Varying a minibinder against PsiB

The target is PsiB, a conjugation system SOS inhibitor from Enterobacteriaceae.

Target sequence: MKTEYTPEYLARMTAGDFEECREAGHEFRRDLTHAVMVMLSIPDSWVMNGEYNGEFGGLFPVQVRFAPLHGRFRFALCSPGEISDRWLLLLISADGRSVTCVRDCPQFEPEMFSAALRLAATLDDEGYNLCYILAILTGEGVV

Starting binder: MSIKKAKRYVKQARSNLRFAMQILEKGEKSGGDDEEYIKLAMPIIRYAMFQLRMAYRILEEALEQ

Predicted starting complex, target first:
Amino acid sequence: MKTEYTPEYLARMTAGDFEECREAGHEFRRDLTHAVMVMLSIPDSWVMNGEYNGEFGGLFPVQVRFAPLHGRFRFALCSPGEISDRWLLLLISADGRSVTCVRDCPQFEPEMFSAALRLAATLDDEGYNLCYILAILTGEGVV
Amino acid sequence: MSIKKAKRYVKQARSNLRFAMQILEKGEKSGGDDEEYIKLAMPIIRYAMFQLRMAYRILEEALEQ
């Protein structure tokens, strides 16, 4: 995406405005990540990683990662940002080559997201393949 | 162009305020942990205020053409 921070716009910002903009953005990503990690329940054997610029190049303001210790896949929860004004729960294959949006919500839905993670964990523990897990999570197996 | 960029900041601020409201609502339901949820919500609100200030500044500059 082409930035709208033109040289003319930046020239009109004071040094204080520029520093405030950069600092506020950094603090916000930390604080948003922390709030998501507090508001969301994950399976006991999973870990939550609140990296900002996840595998998708930092196009979202925050990316919170959930992964089992020995998992065949992982989740990313992406907050609204420049690409999308929605919360996106993504399932990502272990090699990172397959990305599926399993939940797409206009607002943060912690119970829905937690339920999806726990369902995926249960199906994974029971040995179901990823294709089946995705079908269940997206509801596409119930046409 | 200036309107489009200002809209982006406003939309992001709106999303952040919606999330802050959810944090505060969970705080109301939790009983004795109000302080923790207030501390979680305040920086989200602060950043939304910053985003609105940026949007306002962008529009203000556009009117100076």

All structures and outcomes here are computed, and none has been confirmed by experiment.

1. Does the M1E, F19D, Q22E variant bind less well than the starting design, our first reference? Prediction: yes, far less well. The model cannot place it reliably. In the reference, binder Phe19 sits among the target's Leu32, Ala35, Val36, Met39, Trp87 and Phe108, while binder Gln22 hydrogen-bonds to the Phe108 backbone. Burying a charged aspartate in that greasy pocket is probably costly, though the replacements are not separated.

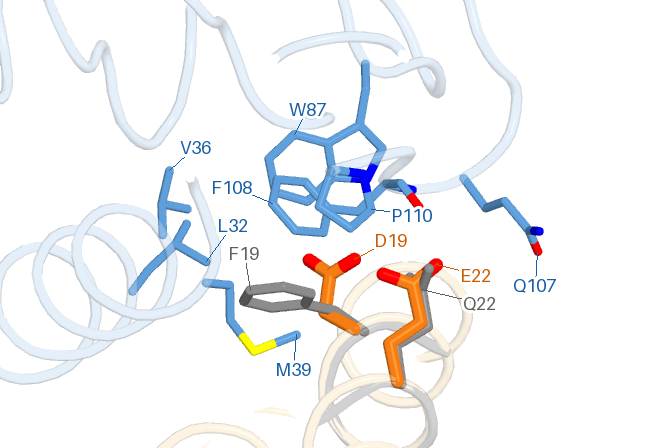
F19D and Q22E overlaid on the reference pose near target Leu32, Trp87 and Phe108, with old side chains gray, new ones orange and target residues blue. Dashes in these pictures mark polar contacts in a single prediction; some don't hold up in repeat predictions, and the text doesn't count them.

2. Do F50R, M54Y and R57N strengthen, weaken or preserve binding? Prediction: they roughly preserve it. Binder Phe50 rests against target Ala24, whereas arginine only grazes Ala24 and Tyr5. The binder's new Tyr54 reaches target Cys21, perhaps compensating, and position 57 makes no lasting contact either way. The reference stays.

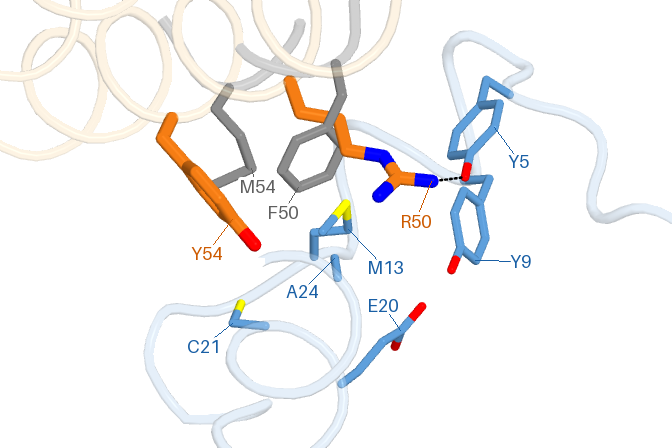
F50R and M54Y with target Tyr5, Cys21 and Ala24.

3. In which direction does binding move with Y9F, K26R and Y47F? Prediction: upward, and this variant becomes the reference. The binder settles differently, and its Phe9 meets target Phe18 and Cys21, where tyrosine had no steady partner. Binder Arg26 keeps lysine's contact with target Met39 and adds a hydrogen bond to its backbone. Binder Phe47 adds target Ala24 to Gly25 and Phe28, suggesting that this nonpolar patch has no need of a hydroxyl. Any of the three could contribute.

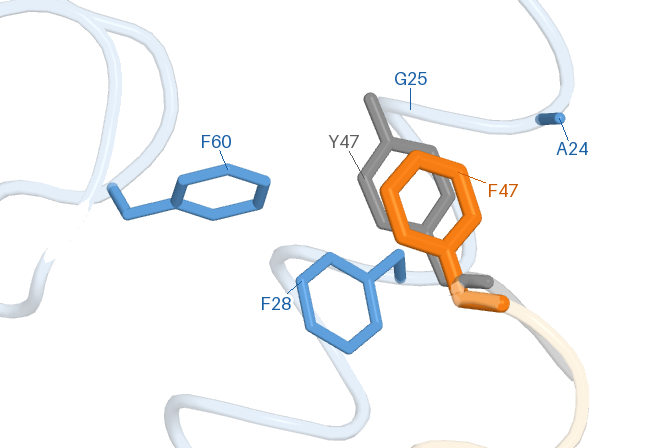
Y47F with target Ala24, Gly25 and Phe28.

4. Is the K5M, R26Y, F50L variant likely to gain or lose affinity? Prediction: likely to lose it. In a rearranged complex, binder Tyr26 still touches target Met39 but lacks arginine's hydrogen bond. Binder Leu50 only brushes target Glu20, Cys21 and Ala24, where phenylalanine lay against Cys21. These losses may outweigh the new contact between binder Met5 and target Leu10.

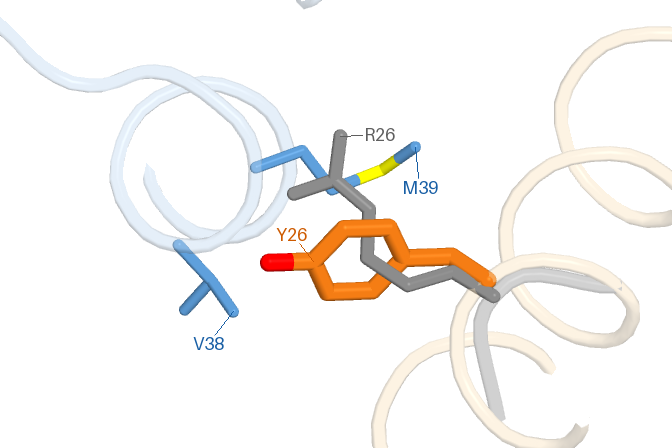
R26Y near target Val38 and Met39, with the old binder overlaid on the new pose.

5. If R26Y, I44D and F47W were made, would binding suffer? Prediction: yes, severely. No dependable complex emerges. The binder's Ile44 and Phe47 both lean on target Phe28 in the reference. Aspartate would bring charge to that aromatic surface, tryptophan may crowd it, and the arginine that bonds to target Met39 is gone too.

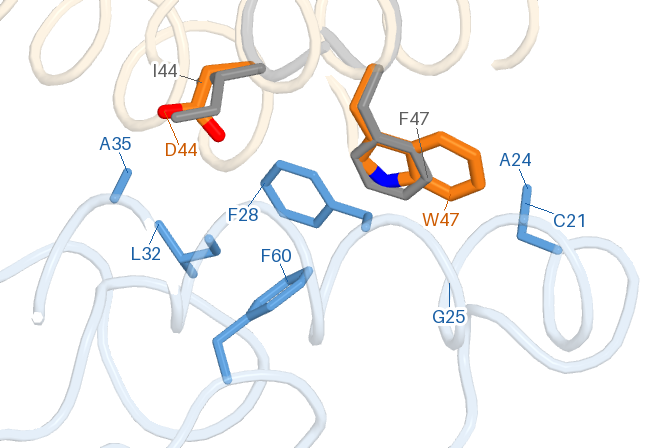
F47W and I44D overlaid on the reference pose near target Ala24, Phe28 and Leu32.

6. Does the R8A, L40F, F50Y variant bind less well than the reference? Prediction: yes, by a wide margin. Its position on the target is uncertain. Binder Leu40 fits against target His34, Ala35 and Val38, where a rigid ring may be too bulky. Binder Phe50, beside target Cys21, gains a hydroxyl, while binder Arg8 has no stable contact to lose in this reference.

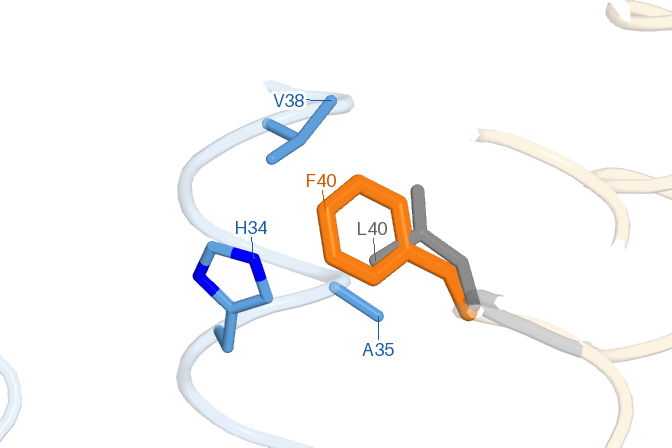
L40F overlaid on the reference pose near target His34, Ala35 and Val38.

7. What is the best estimate for R8K, R26Q and F47L: stronger, weaker or unchanged binding? Prediction: much weaker. The model finds no convincing placement. Leucine lacks the flat face that binder Phe47 presents to target Ala24, Gly25 and Phe28, and glutamine may be too short to reproduce binder Arg26's bond to target Met39.

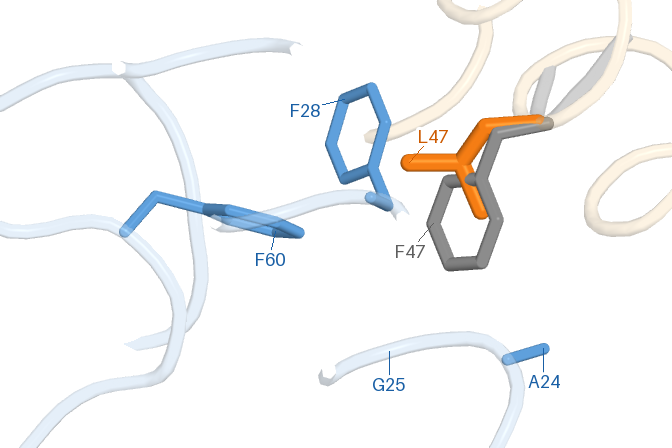
F47L overlaid on the reference pose near target Ala24, Gly25 and Phe28.

8. Which way does binding go with K5E, S15R and Q22S? Prediction: sharply downward. Binder Ser22 just skims target Met39 and Phe108, losing glutamine's backbone hydrogen bond, which is a plausible cause. Binder Arg15 keeps serine's contact with target Pro80, and position 5 stays unengaged. The binder also moves, parting its Phe9 from target Phe18.

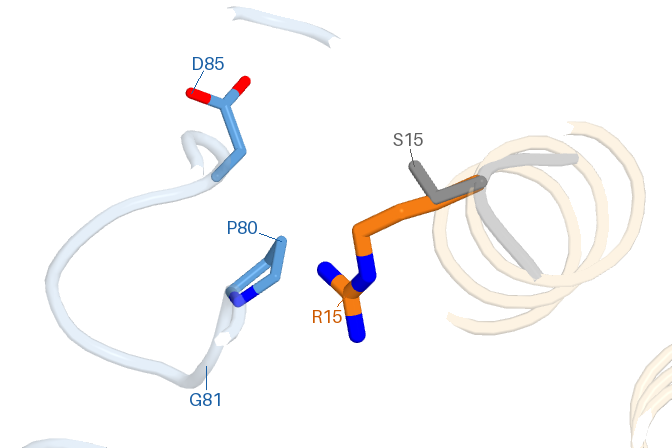
S15R near target Pro80, Gly81 and Asp85, with the old binder overlaid on the new pose.

9. Should we expect I44D, F47M and Q51M to raise or lower affinity? Prediction: lower it greatly. The modelled arrangement is unreliable. Binder Gln51 has no regular partner in the reference, so suspicion falls on the two binder residues covering target Phe28: Ile44 becomes charged, and Phe47 trades its ring for a flexible chain.

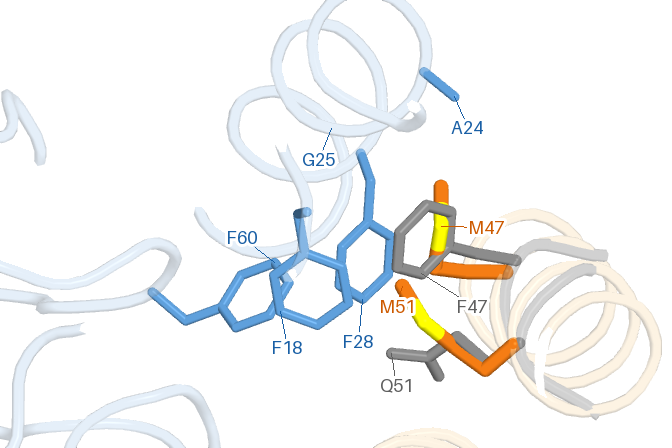
F47M and Q51M overlaid on the reference pose near target Phe18, Ala24 and Phe28.

10. Would binding suffer with S15N, L40V and R46K? Prediction: no, it would improve, making this the new reference. The smaller binder Val40 keeps target Ala35 and Val38 but releases His34. Binder Asn15 stays against target Pro80, and position 46 remains free. As the binder repositions, its Tyr37 gains target Val38 and Met39, while its Phe9 and Phe19 lose target Phe18 and Val36, respectively. Valine may allow a better seating, but its effect is not isolated.

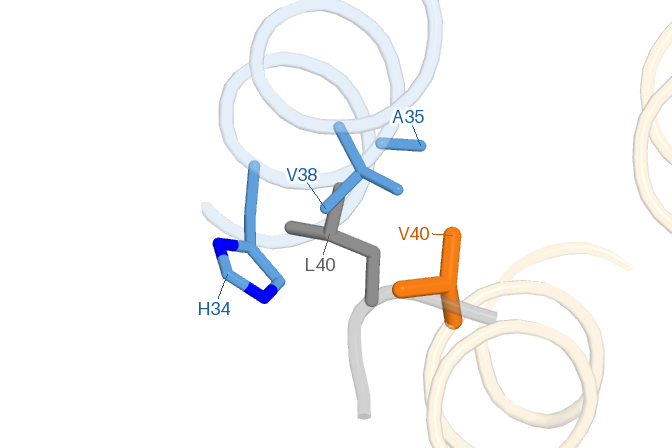
L40V with target His34, Ala35 and Val38.

11. Does the K5E, Q22K, I23L variant bind less well than the reference? Prediction: yes, much less well. The model settles on no trustworthy complex. Lysine replaces the amide through which binder Gln22 bonds to the target's Phe108 backbone, and leucine reshapes binder Ile23's contact with target Met39. Binder Lys5 only brushes target Met13 and Thr14, so its loss seems a less likely cause.

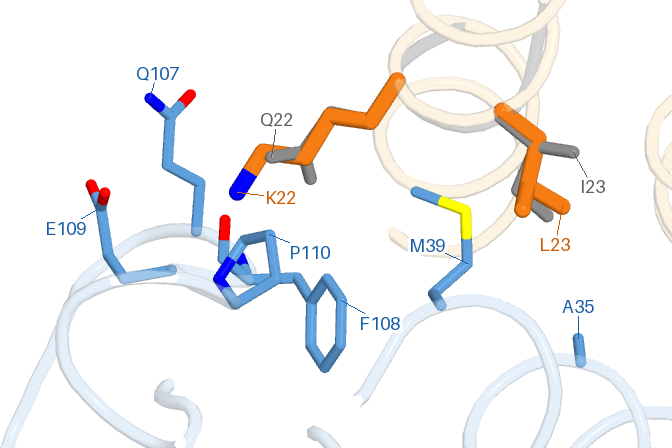
Q22K and I23L overlaid on the reference pose near target Met39 and Phe108.

12. Are Q22Y, F47I and R57W expected to strengthen, weaken or preserve binding? Prediction: weaken it greatly. Where the variant sits is unclear. Large rings replace binder Gln22, at target Phe108, and binder Arg57, at target Leu10. Branched isoleucine may also cover target Ala24, Gly25 and Phe28 less well than binder Phe47 does.

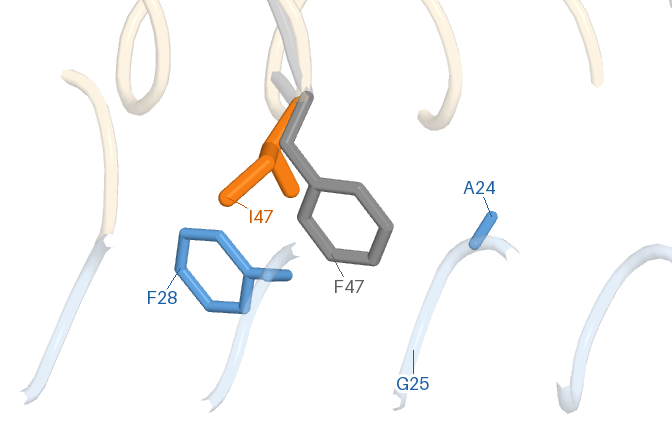
F47I overlaid on the reference pose near target Ala24, Gly25 and Phe28.

13. What is the direction of any change in binding with R8V, N15T and P43D? Prediction: steeply downward. No credible docking results. Binder Arg8 forms a salt bridge with target Glu82 in this reference, which valine cannot do. Aspartate in place of binder Pro43 would face target Asp31, inviting repulsion, and threonine alters the binder's contact with target Pro80.

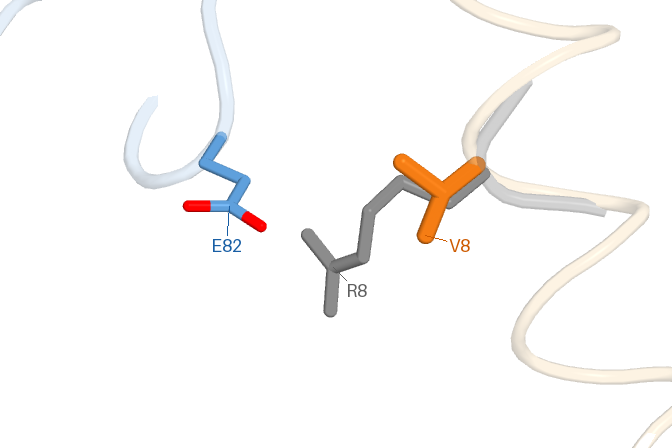
R8V overlaid on the reference pose near target Glu82.

14. Is the K4E, K5L, E36K variant likely to gain or lose affinity? Prediction: likely to gain it, and it takes over as the reference. Binder Leu5 lies against the ring of target Tyr5, a good nonpolar match, where lysine only grazed Met13 and Thr14. Binder position 4 stays unengaged, and Lys36 touches target Val38 more lightly than glutamate did. Elsewhere, binder Arg57 gains a salt bridge with target Glu20, while binder Tyr37 and Phe47 lose target Met39 and Gly25, respectively. The leucine and the bridge may both help.

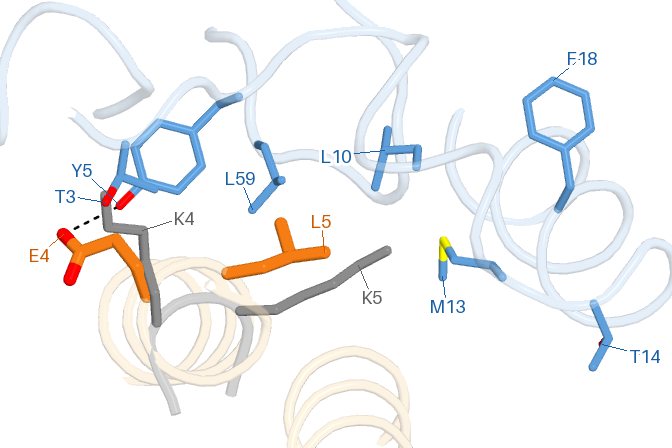
K5L and K4E with target Tyr5, Met13 and Thr14.

15. If R8M, R18I and I44V were made, would binding suffer? Prediction: yes, badly. Binder Arg8 now hydrogen-bonds to target Tyr5, and binder Arg18 to the target's Pro106 backbone. Their nonpolar substitutes cannot, and merely skim target Leu59 and Gln107. Binder Val44 keeps target Leu32 but loses Asp31. The binder slips, gaining some hydrophobic contacts but breaking its Leu5 contact with target Tyr5 and the links from its Arg14 and Asn15 to target Asp85. Extra packing apparently cannot make up for these losses.

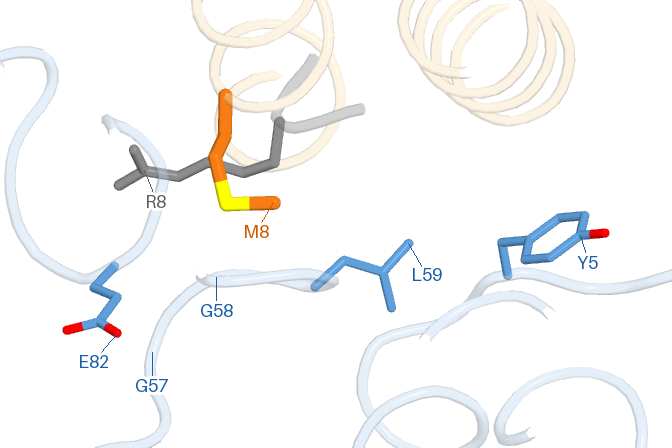
R8M with target Tyr5, Leu59 and Glu82.

16. Does the R18M, I44E, F47E variant bind less well than the reference? Prediction: yes, far less well. The model cannot position it with any certainty. Glutamates replace binder Ile44, beside target Asp31 and Leu32, and binder Phe47, against target Ala24, Phe28 and Gly58. Burial of charge and repulsion from Asp31 are both plausible, and methionine cannot supply binder Arg18's bond to target Pro106.

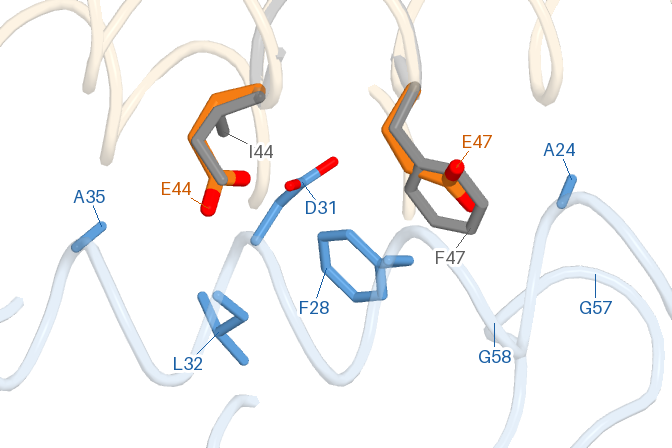
F47E and I44E overlaid on the reference pose near target Phe28, Asp31 and Leu32.

The best design overall is variant 14, which carries Y9F, K26R, Y47F, S15N, L40V, R46K, K4E, K5L and E36K. It is predicted to bind far better than the start, with a confidently modelled interface.

Final binder: MSIELAKRFVKQARNNLRFAMQILERGEKSGGDDEKYIKVAMPIIKFAMFQLRMAYRILEEALEQ

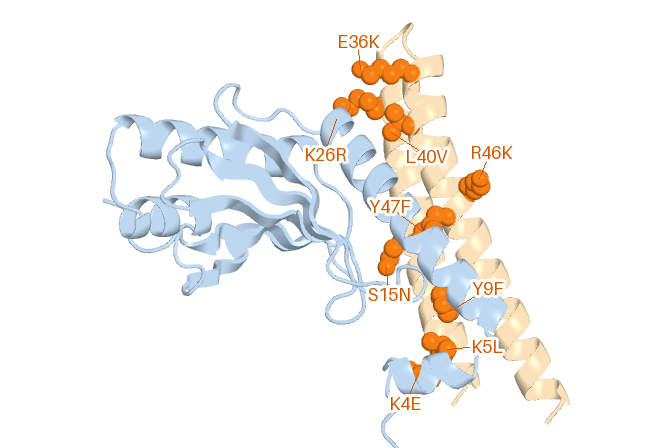
The final complex, with the target pale blue, the binder pale orange and side chains that differ from the start as orange spheres.

So what does PsiB want? Replacements always come in groups here, so single-position preferences are inferences. The predictions favor a hydrophobic center on the binder: Phe19 in the pocket of target Leu32, Ala35, Trp87 and Phe108, Phe47 over target Ala24 and Phe28, and Ile44 against target Leu32. Beside these, they favor compact Val40 at target Ala35 and Val38, and Ile23 at target Met39. Farther out, binder Leu5 and Phe9 offer nonpolar surfaces to target Tyr5 and Leu59.

Around that center, the predictions favor polar side chains with specific partners. Binder Arg18, Gln22 and Arg26 hydrogen-bond to the target backbone at Pro106, Phe108 and Met39, and binder Arg8 bonds to target Tyr5. Binder Arg14 and Asn15 engage target Asp85, while binder Arg26 and Arg57 pair with target Glu111 and Glu20. Binder positions 50, 54 and 57 tolerate one joint change, though only in the starting design.

The predictions argue against acidic residues at binder positions 19, 43, 44 and 47, a bulky ring at 40, and giving up Arg8, Arg18, Gln22 or Arg26. At position 47, they favor keeping phenylalanine, since every variant that replaces it fares far worse.